# Side-chain swaps in a nanobody against aspartate 1-decarboxylase

The target was aspartate 1-decarboxylase.

Target sequence: MPVLLRAKAHGLVVTGKNLHYEGSLTLGRDIIEAAGFYPLEKVEVYNVTNGARFTTYVIPGRPGEVVLNGAAARLGEVGDVIIVAAYECVANPASHIATIAIFEGNKLKEVRKISLSDMY

Starting nanobody, numbered sequentially along the chain: QVQLVESGGALVQPGGSLRLSCAASGFTFKFVMERWYRQAPGKEREWVAGIIPTIDSTSYEDSVEGRFTISRDDARNTVYLQMNSLKPEDTAVYYCTKLRLINDPLGVEEYWGQGTQVTVSS

A model of the two together, with the target as the first chain:
């Protein structure tokens, strides 16, 4: 079974860092809902600003929040732009649909649904 | 061309206050992040404060929180840093930066000012 993109959020700007917390990524509940993430979901984080890439899990926060917690706080600064991506194992790629949420300064601009057939 | 011009840096006594300004001009873009950095002699540049205009989110480096306040005047395209209870360790060149998203939005473009000197004499 291939692992395919399930959900991705673009254009998120880091709002805070918290070295005193367990390693996680806080995302505002508005961001989680728009992108179709789940609390505790494993995500890949790509820092567009500095090139860092890391894996963590999502916890819910206040609207618009993007907080690098614990070890993740060493991999970015407030104001860095990140991409957050979730993947899943897919038994039927032909029917798979991925969600792409596009933000501008942590405010939702667009949500796209992309099927594998749209790529062909 | 986007230009950022900082002003308001001065020599002050410990415990004093200053207000820095950063005026943006040239091309007008939507900025998604506006920050102040500082660089003391012989040290690496460090982040001081930031604001995300679209959600009015402010954040501060631990050593300045409670003493410094970042704010914006949208009508004047100006961001401010109010610095209170200044200490000798606040002595540095202060830089304004602004960041926009590019390539829909797979990339970033960051603009910097020339800096303004703040000196806190002990």
């Amino acid at each position: 079974m291939p692992v395919l993109l399930r959900a991705k959020a673009h254009g998120l700007v880091v709002t805070g860092k918290n070295l005193h917390y367990e390693g996680s990524l806080t995302l505002g509940r508005d961001i989680i809902e728009a992108a179709g993430f789940y609390p505790l979901e494993k995500v890949e984080v790509y820092n567009v600003t500095n090139g860092a890439r890391f894996t963590t899990y999502v916890i819910p926060g206040r609207p618009g929040e993007v907080v690098l917690n614990g070890a993740a706080a060493r991999l970015g600064e407030v104001g860095d732009v990140i991409i957050v991506a979730a993947y899943e194992c897919v038994a039927n790629p032909a029917s798979h649909i991925a969600t792409i949420a596009i933000f501008e300064g942590n405010k939702l601009k667009e949500v796209r649904k992309i099927s594998l057939s749209d790529m062909y | 061309q986007v230009q950022l011009v900082e002003s308001g840096g001065a020599l002050v006594q410990p415990g004093g206050s200053l207000r820095l300004s950063c005026a943006a001009s040239g091309f007008t873009f939507k900025f998604v992040m506006e920050r102040w950095y500082r660089q003391a002699p012989g040290k690496e540049r460090e982040w001081v404060a930031g604001i995300i205009p679209t959600i009015d989110s402010t954040s501060y480096e631990d050593s300045v929180e409670g003493r410094f306040t970042i704010s914006r005047d949208d009508a004047r395209n100006t961001v401010y840093l109010q610095m209170n209870s200044l200490k000798p360790e606040d002595t540095a060149v202060y830089y304004c930066t602004k960041l926009r998203l590019i390539n829909d939005p797979l990339g970033v473009e960051e603009y910097w000012g020339q800096g303004t000197q703040v000196t806190v004499s002990s």

Nothing here was measured in an experiment; the structures and the effects on binding were all predicted by computation.

1. The binder swaps R35E in CDR1 and P105L in CDR3 ranked far below the starting design, which remained the template (the best design so far). Binder R35 had formed a salt bridge with target D80, hydrogen-bonded to the backbone of target V78 and rested against G79, while binder P105 had only grazed target H10. The variant could not be placed reliably on the target. A glutamate facing D80 would probably be repelled, although the paired swaps left the blame uncertain.

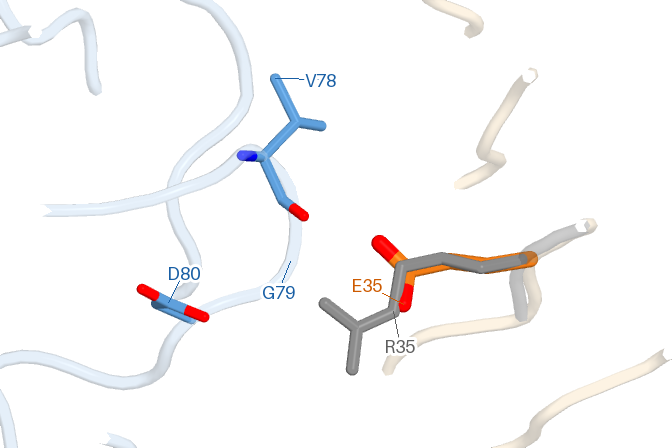
R35E laid onto the template's pose near target V78, G79 and D80, with the old side chain gray, the new one orange and target residues blue. Dashes in these pictures mark polar contacts in a single prediction; the discussion ignores those that don't recur across predictions.

2. With V108G in CDR3, predicted binding was much weaker. The valine had sat against target V48 and V81, and without it no convincing complex emerged. Glycine has no side chain to cover that hydrophobic patch and also loosens the backbone, so either effect could have contributed.

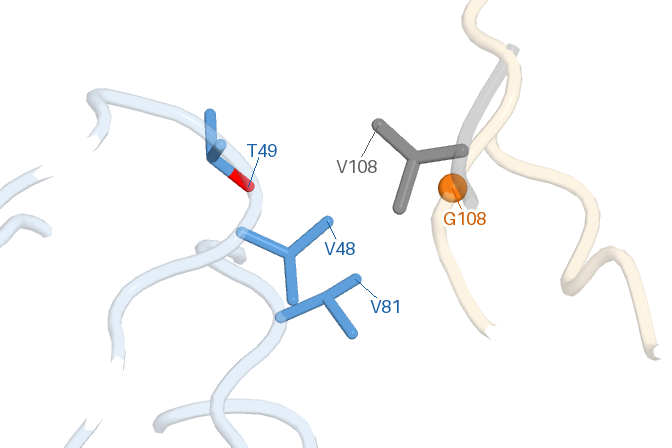
V108G beside target V48, T49 and V81.

3. M33V in CDR1 ranked far higher and became the template. Methionine had touched target V13, V78 and G79, and valine kept V13 and G79. Elsewhere, binder D104 gained a salt bridge to target R112, while binder K30 lost its bridge to target E104 and binder V32 lost contact with target V13. These exchanges did not readily explain so large a gain, but a compact, less flexible side chain may have fitted this surface more easily.

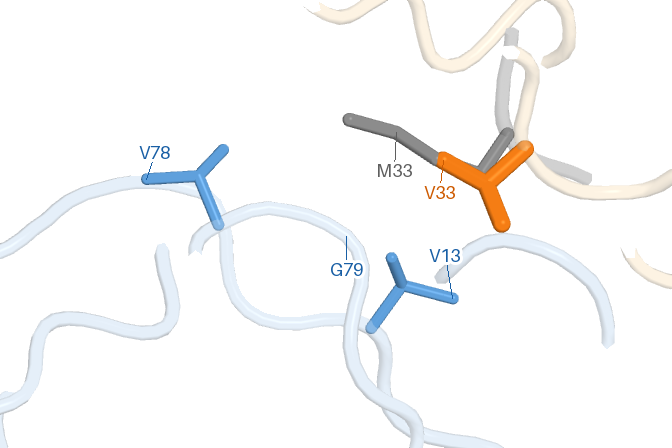
M33V with target V13, V78 and G79.

4. S59G in CDR2 scored below the template and was dropped. Serine had made only glancing contact with target T15 and V78, and glycine made none that persisted. So little was lost at the interface that the cause may instead have been added backbone flexibility.

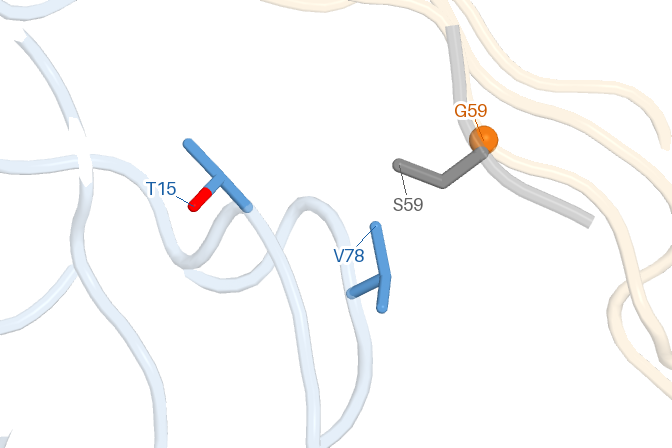
S59G near target T15 and V78.

5. V108Y in CDR3 was expected to reduce affinity sharply. Where valine had fitted against target V48 and V81, the tyrosine variant had no dependable binding mode. The ring was probably too bulky. Together with the glycine result, this suggested a patch that needed covering but offered limited room.

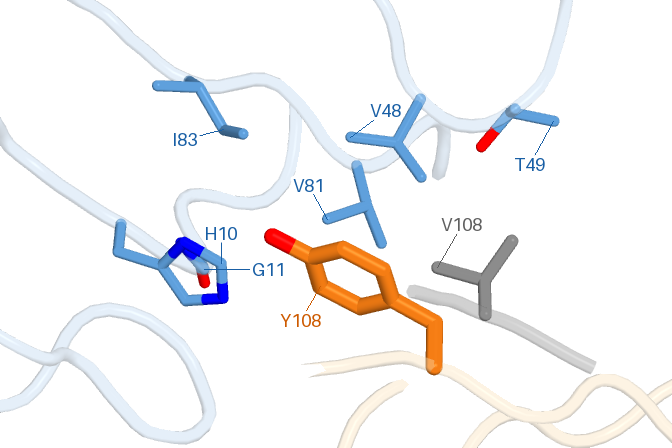
V108Y among target H10, V48, V81 and I83.

6. L99S in CDR3 left predicted binding about the same, and the template kept its leucine. That residue had leaned on target V81, whereas serine found no lasting partner, and binder V32 regained contact with target V13. Either the leucine contributed little or the restored contact made up for it. A residue can touch the target without being essential.

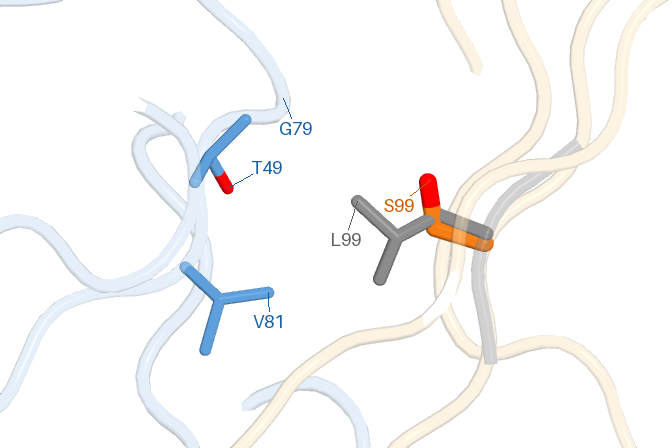
L99S near target T49, G79 and V81.

7. The CDR2 variant I55H ranked far lower than the template. Isoleucine had lain against target N106 and K107, but the histidine variant could not be positioned with confidence. Even polar residues offer nonpolar surface, such as the carbon chain of lysine, which may have suited an aliphatic group better than a polar ring.

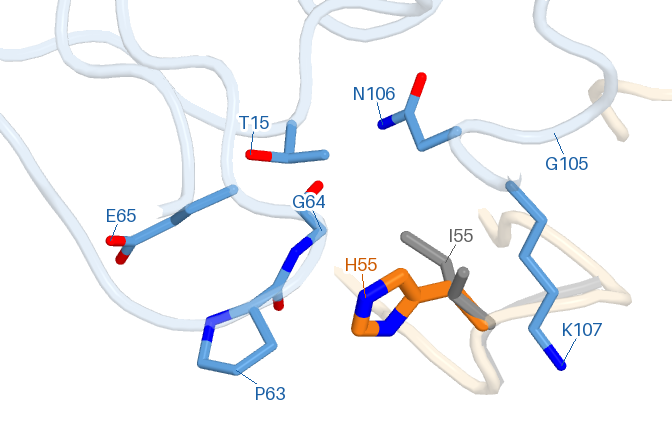
I55H with target G64, G105, N106 and K107.

8. Combining V33S and R35Y in CDR1 made predicted binding much weaker. Binder V33 had contacted target V13 and G79, and binder R35 had engaged target V78, G79 and D80. No trustworthy pose replaced that arrangement. Serine offers less nonpolar surface and tyrosine cannot form a salt bridge, so either swap could have been costly.

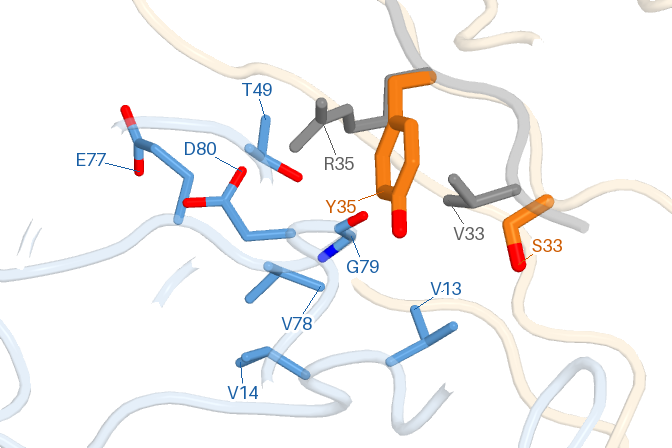
V33S and R35Y laid onto the template's pose near target V13, V78, G79 and D80.

9. T54H with S57L, both in CDR2, scored far below the template. Binder T54 had nestled against target G105 and hydrogen-bonded to its backbone, while binder S57 had just brushed target T15. The variant's placement was uncertain. Histidine may have been too large for that close approach to the backbone, but its effect could not be separated from the leucine's.

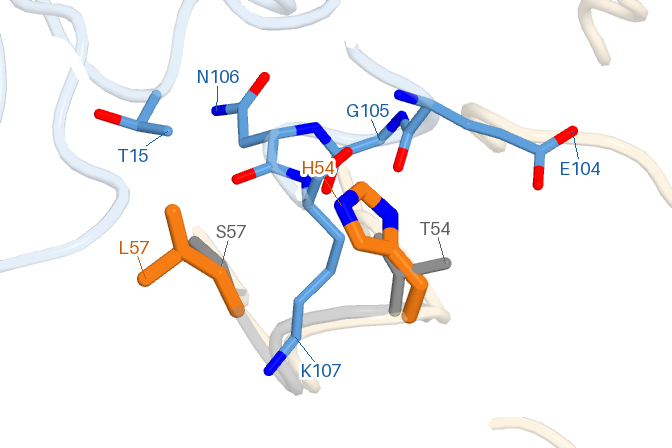
T54H and S57L laid onto the template's pose near target T15, G105 and N106.

10. D104A and L106E in CDR3 were together expected to enhance affinity, and both entered the template. Alanine gave up the salt bridge from binder D104 to target R112 and made no stable contact. Glutamate preserved the leucine's contact with target H10 and added a salt bridge to target K8. The loop's negative charge was plausibly better placed at position 106, though neither swap was tried alone.

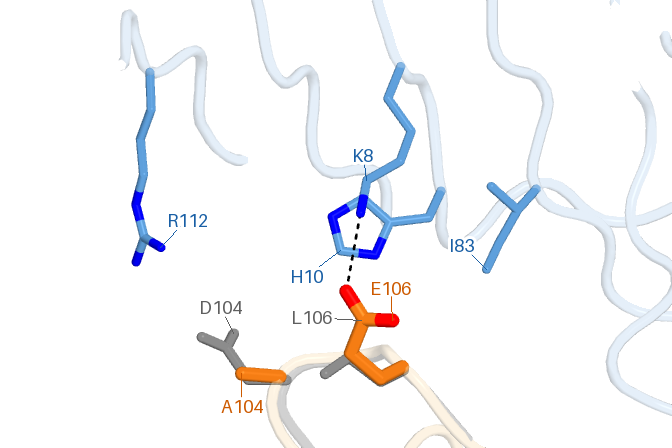
D104A and L106E with target K8, H10 and R112.

11. The variant carrying I55W in CDR2 and L99N in CDR3 ranked far lower. Binder I55 had met target N106 and K107, and binder L99 had met target V81, but the new residues could not be located reliably. Because position 99 had tolerated serine and position 55 had fared badly with histidine, the bulky tryptophan was the likelier cause, though this remained an inference.

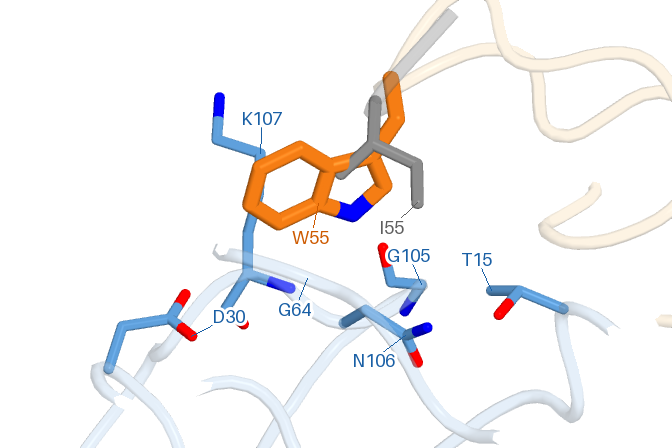
I55W laid onto the template's pose near target G64, N106 and K107.

12. Predicted binding was stronger with P105G in CDR3, and the swap was carried forward. Proline had pressed against target H10 and I102, whereas glycine only skimmed target G11, V48, V81 and I83. Next door, however, binder A104 gained a backbone hydrogen bond to target H10. Removing proline's constraint may have let the loop adopt a shape that allowed this bond, so the benefit could have come through a neighbor.

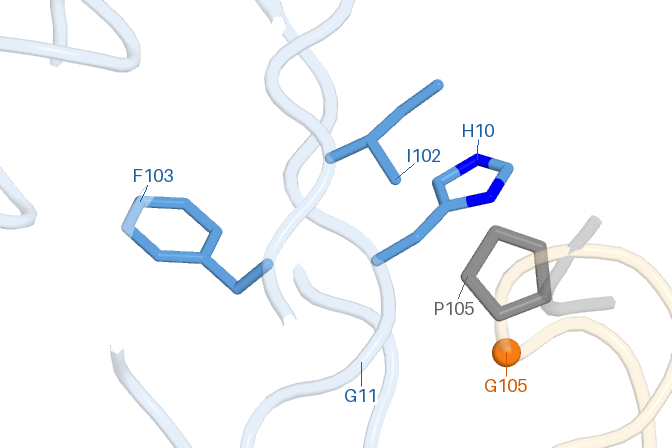
P105G beside target H10, G11 and I102.

13. I55L in CDR2 ranked about level with the template and was not adopted. Isoleucine now contacted target G64 and N106, and leucine kept both while also reaching K107. Meanwhile, binder framework residue Y37 lost its hydrogen bond and packing with target E77. Position 55 apparently accepted another aliphatic side chain of the same size.

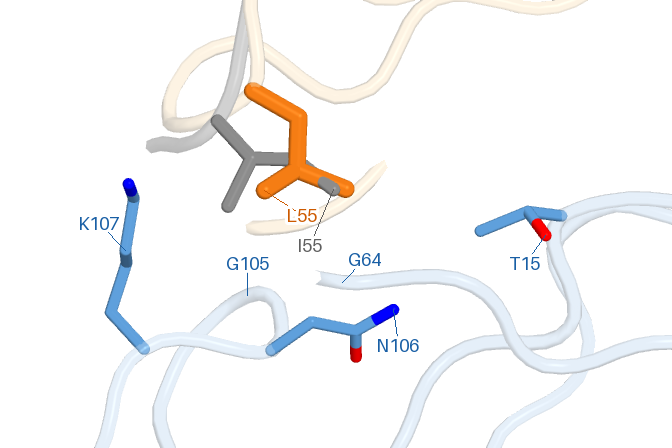
I55L with target G64, N106 and K107.

14. V33Q in CDR1 was expected to reduce affinity. Glutamine stayed against target G79 and hydrogen-bonded to its backbone, but gave up the valine's contact with target V13. Binder R35 also lost its hold on target V78, G79 and D80. The longer side chain may have displaced the arginine, gaining a hydrogen bond at the expense of more valuable interactions.

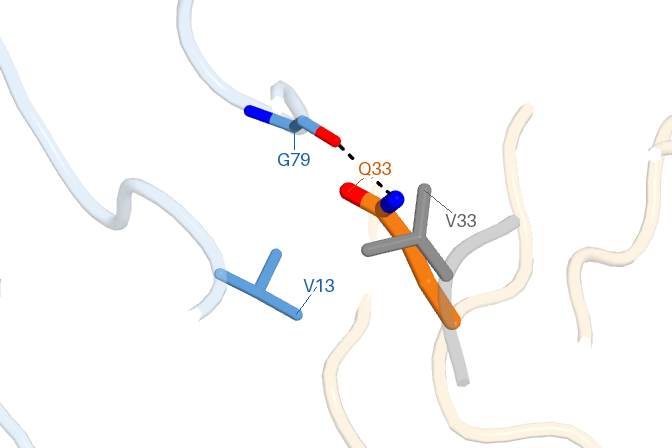
V33Q beside target V13 and G79.

15. I55N in CDR2 scored below the template. Unlike isoleucine, which lay against target G64 and N106, asparagine kept no consistent contact. Binder V32 also parted from target E104, and binder framework residue W47 from target E77. Since the similarly sized leucine had been tolerated, polarity was the more likely problem.

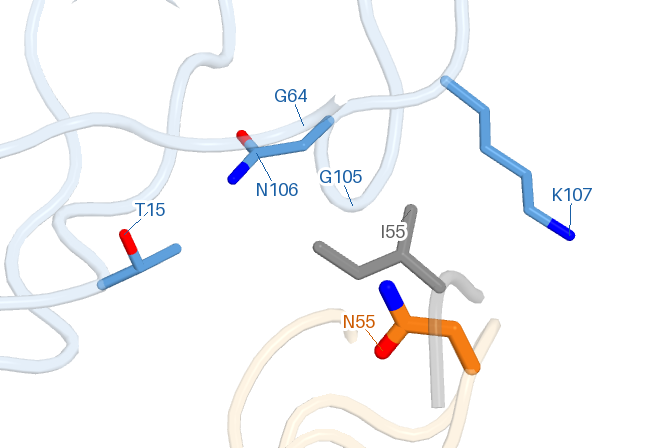
I55N near target G64, G105 and N106.

16. With V33T in CDR1, predicted binding was essentially unchanged, so valine stayed. Threonine retained contact with target G79 and hydrogen-bonded to its backbone, while contact with target V13 passed to binder V32. Binder Y37 lost its interactions with target E77, as did binder L99 with target V81. Unlike glutamine, threonine left binder R35 engaged, perhaps because it shares valine's short, branched shape.

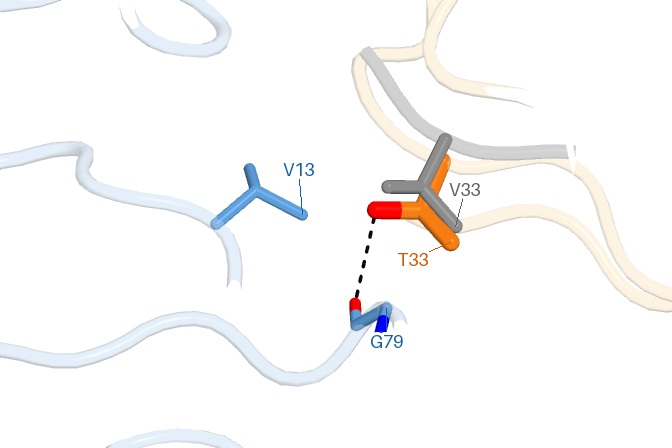
V33T beside target V13 and G79.

17. Pairing V33P in CDR1 with L101F in CDR3 gave much weaker predicted binding. Binder V33 had covered target V13 and G79, and binder L101 had sat among target G11, V81 and E104. No well-defined complex was obtained for the variant. Proline could have distorted the backbone, or phenylalanine could have crowded its site, and the result did not distinguish the two.

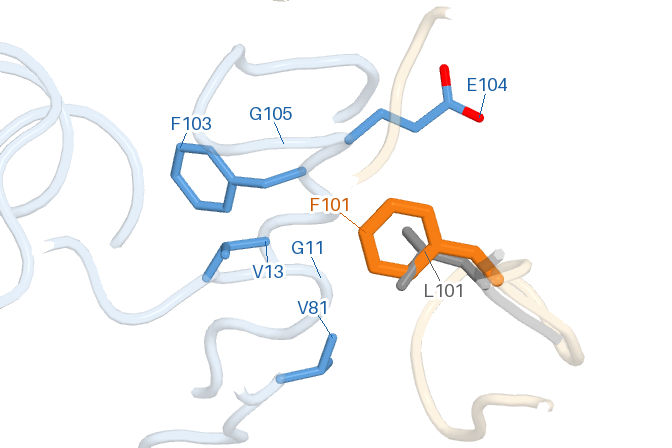
L101F among target G11, V13, V81 and E104.

18. V108S in CDR3 ranked lower, leaving the template unchanged. Serine still touched target V81 but no longer reached V48, and binder Y37 and W47 both lost their packing against target E77. The penalty was milder than those of glycine and tyrosine on earlier templates, consistent with a small side chain covering part of the patch without crowding it.

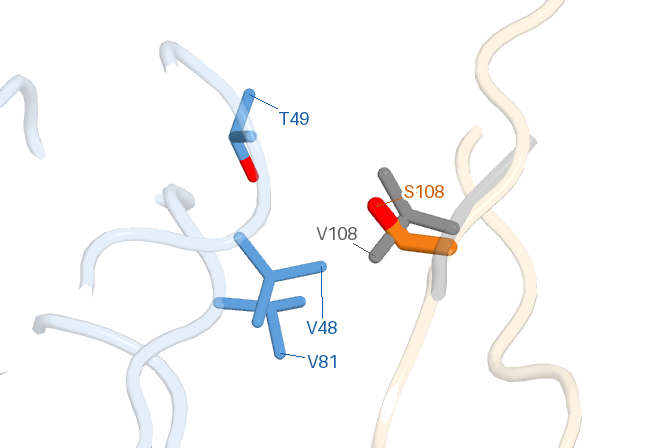
V108S beside target V48, T49 and V81.

The best design overall was variant 12, which carried M33V, D104A, P105G and L106E. It ranked far above the start, and its interface was predicted with confidence.

Final sequence: QVQLVESGGALVQPGGSLRLSCAASGFTFKFVVERWYRQAPGKEREWVAGIIPTIDSTSYEDSVEGRFTISRDDARNTVYLQMNSLKPEDTAVYYCTKLRLINAGEGVEEYWGQGTQVTVSS

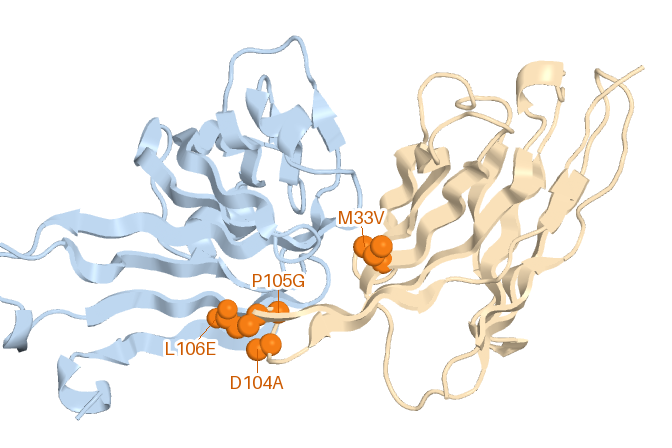
The whole final complex, with the target pale blue, the binder pale orange and the side chains that differ from the start as orange spheres.

The predictions favored modestly sized side chains that matched the target's surface. Binder position 33, facing target V13 and G79, did best with short, branched valine or threonine. Position 108 preferred valine against target V48 and V81, and position 55 preferred isoleucine or leucine near target G64 and N106. Position 99 was more forgiving and tolerated serine.

Polar contacts accompanied this packing in the favored model. Binder R35 engaged target D80 and the V78 backbone, binder T54 bonded to the backbone of target G105, and binder Y37 bonded to target E77, with binder W47 packed alongside. Binder R35, T54 and the hydrophobic L101 appeared worth keeping, although they were changed only in paired swaps. In CDR3, the predictions favored alanine at 104 together with a glutamate at 106 facing target K8 and H10, and a glycine between them.

The predictions argued against long side chains at binder position 33, rings or asparagine at 55, glycine at 59, and glycine, serine or tyrosine at 108. They also suggested avoiding any new hydrogen bond that came at the cost of the interactions made by binder R35.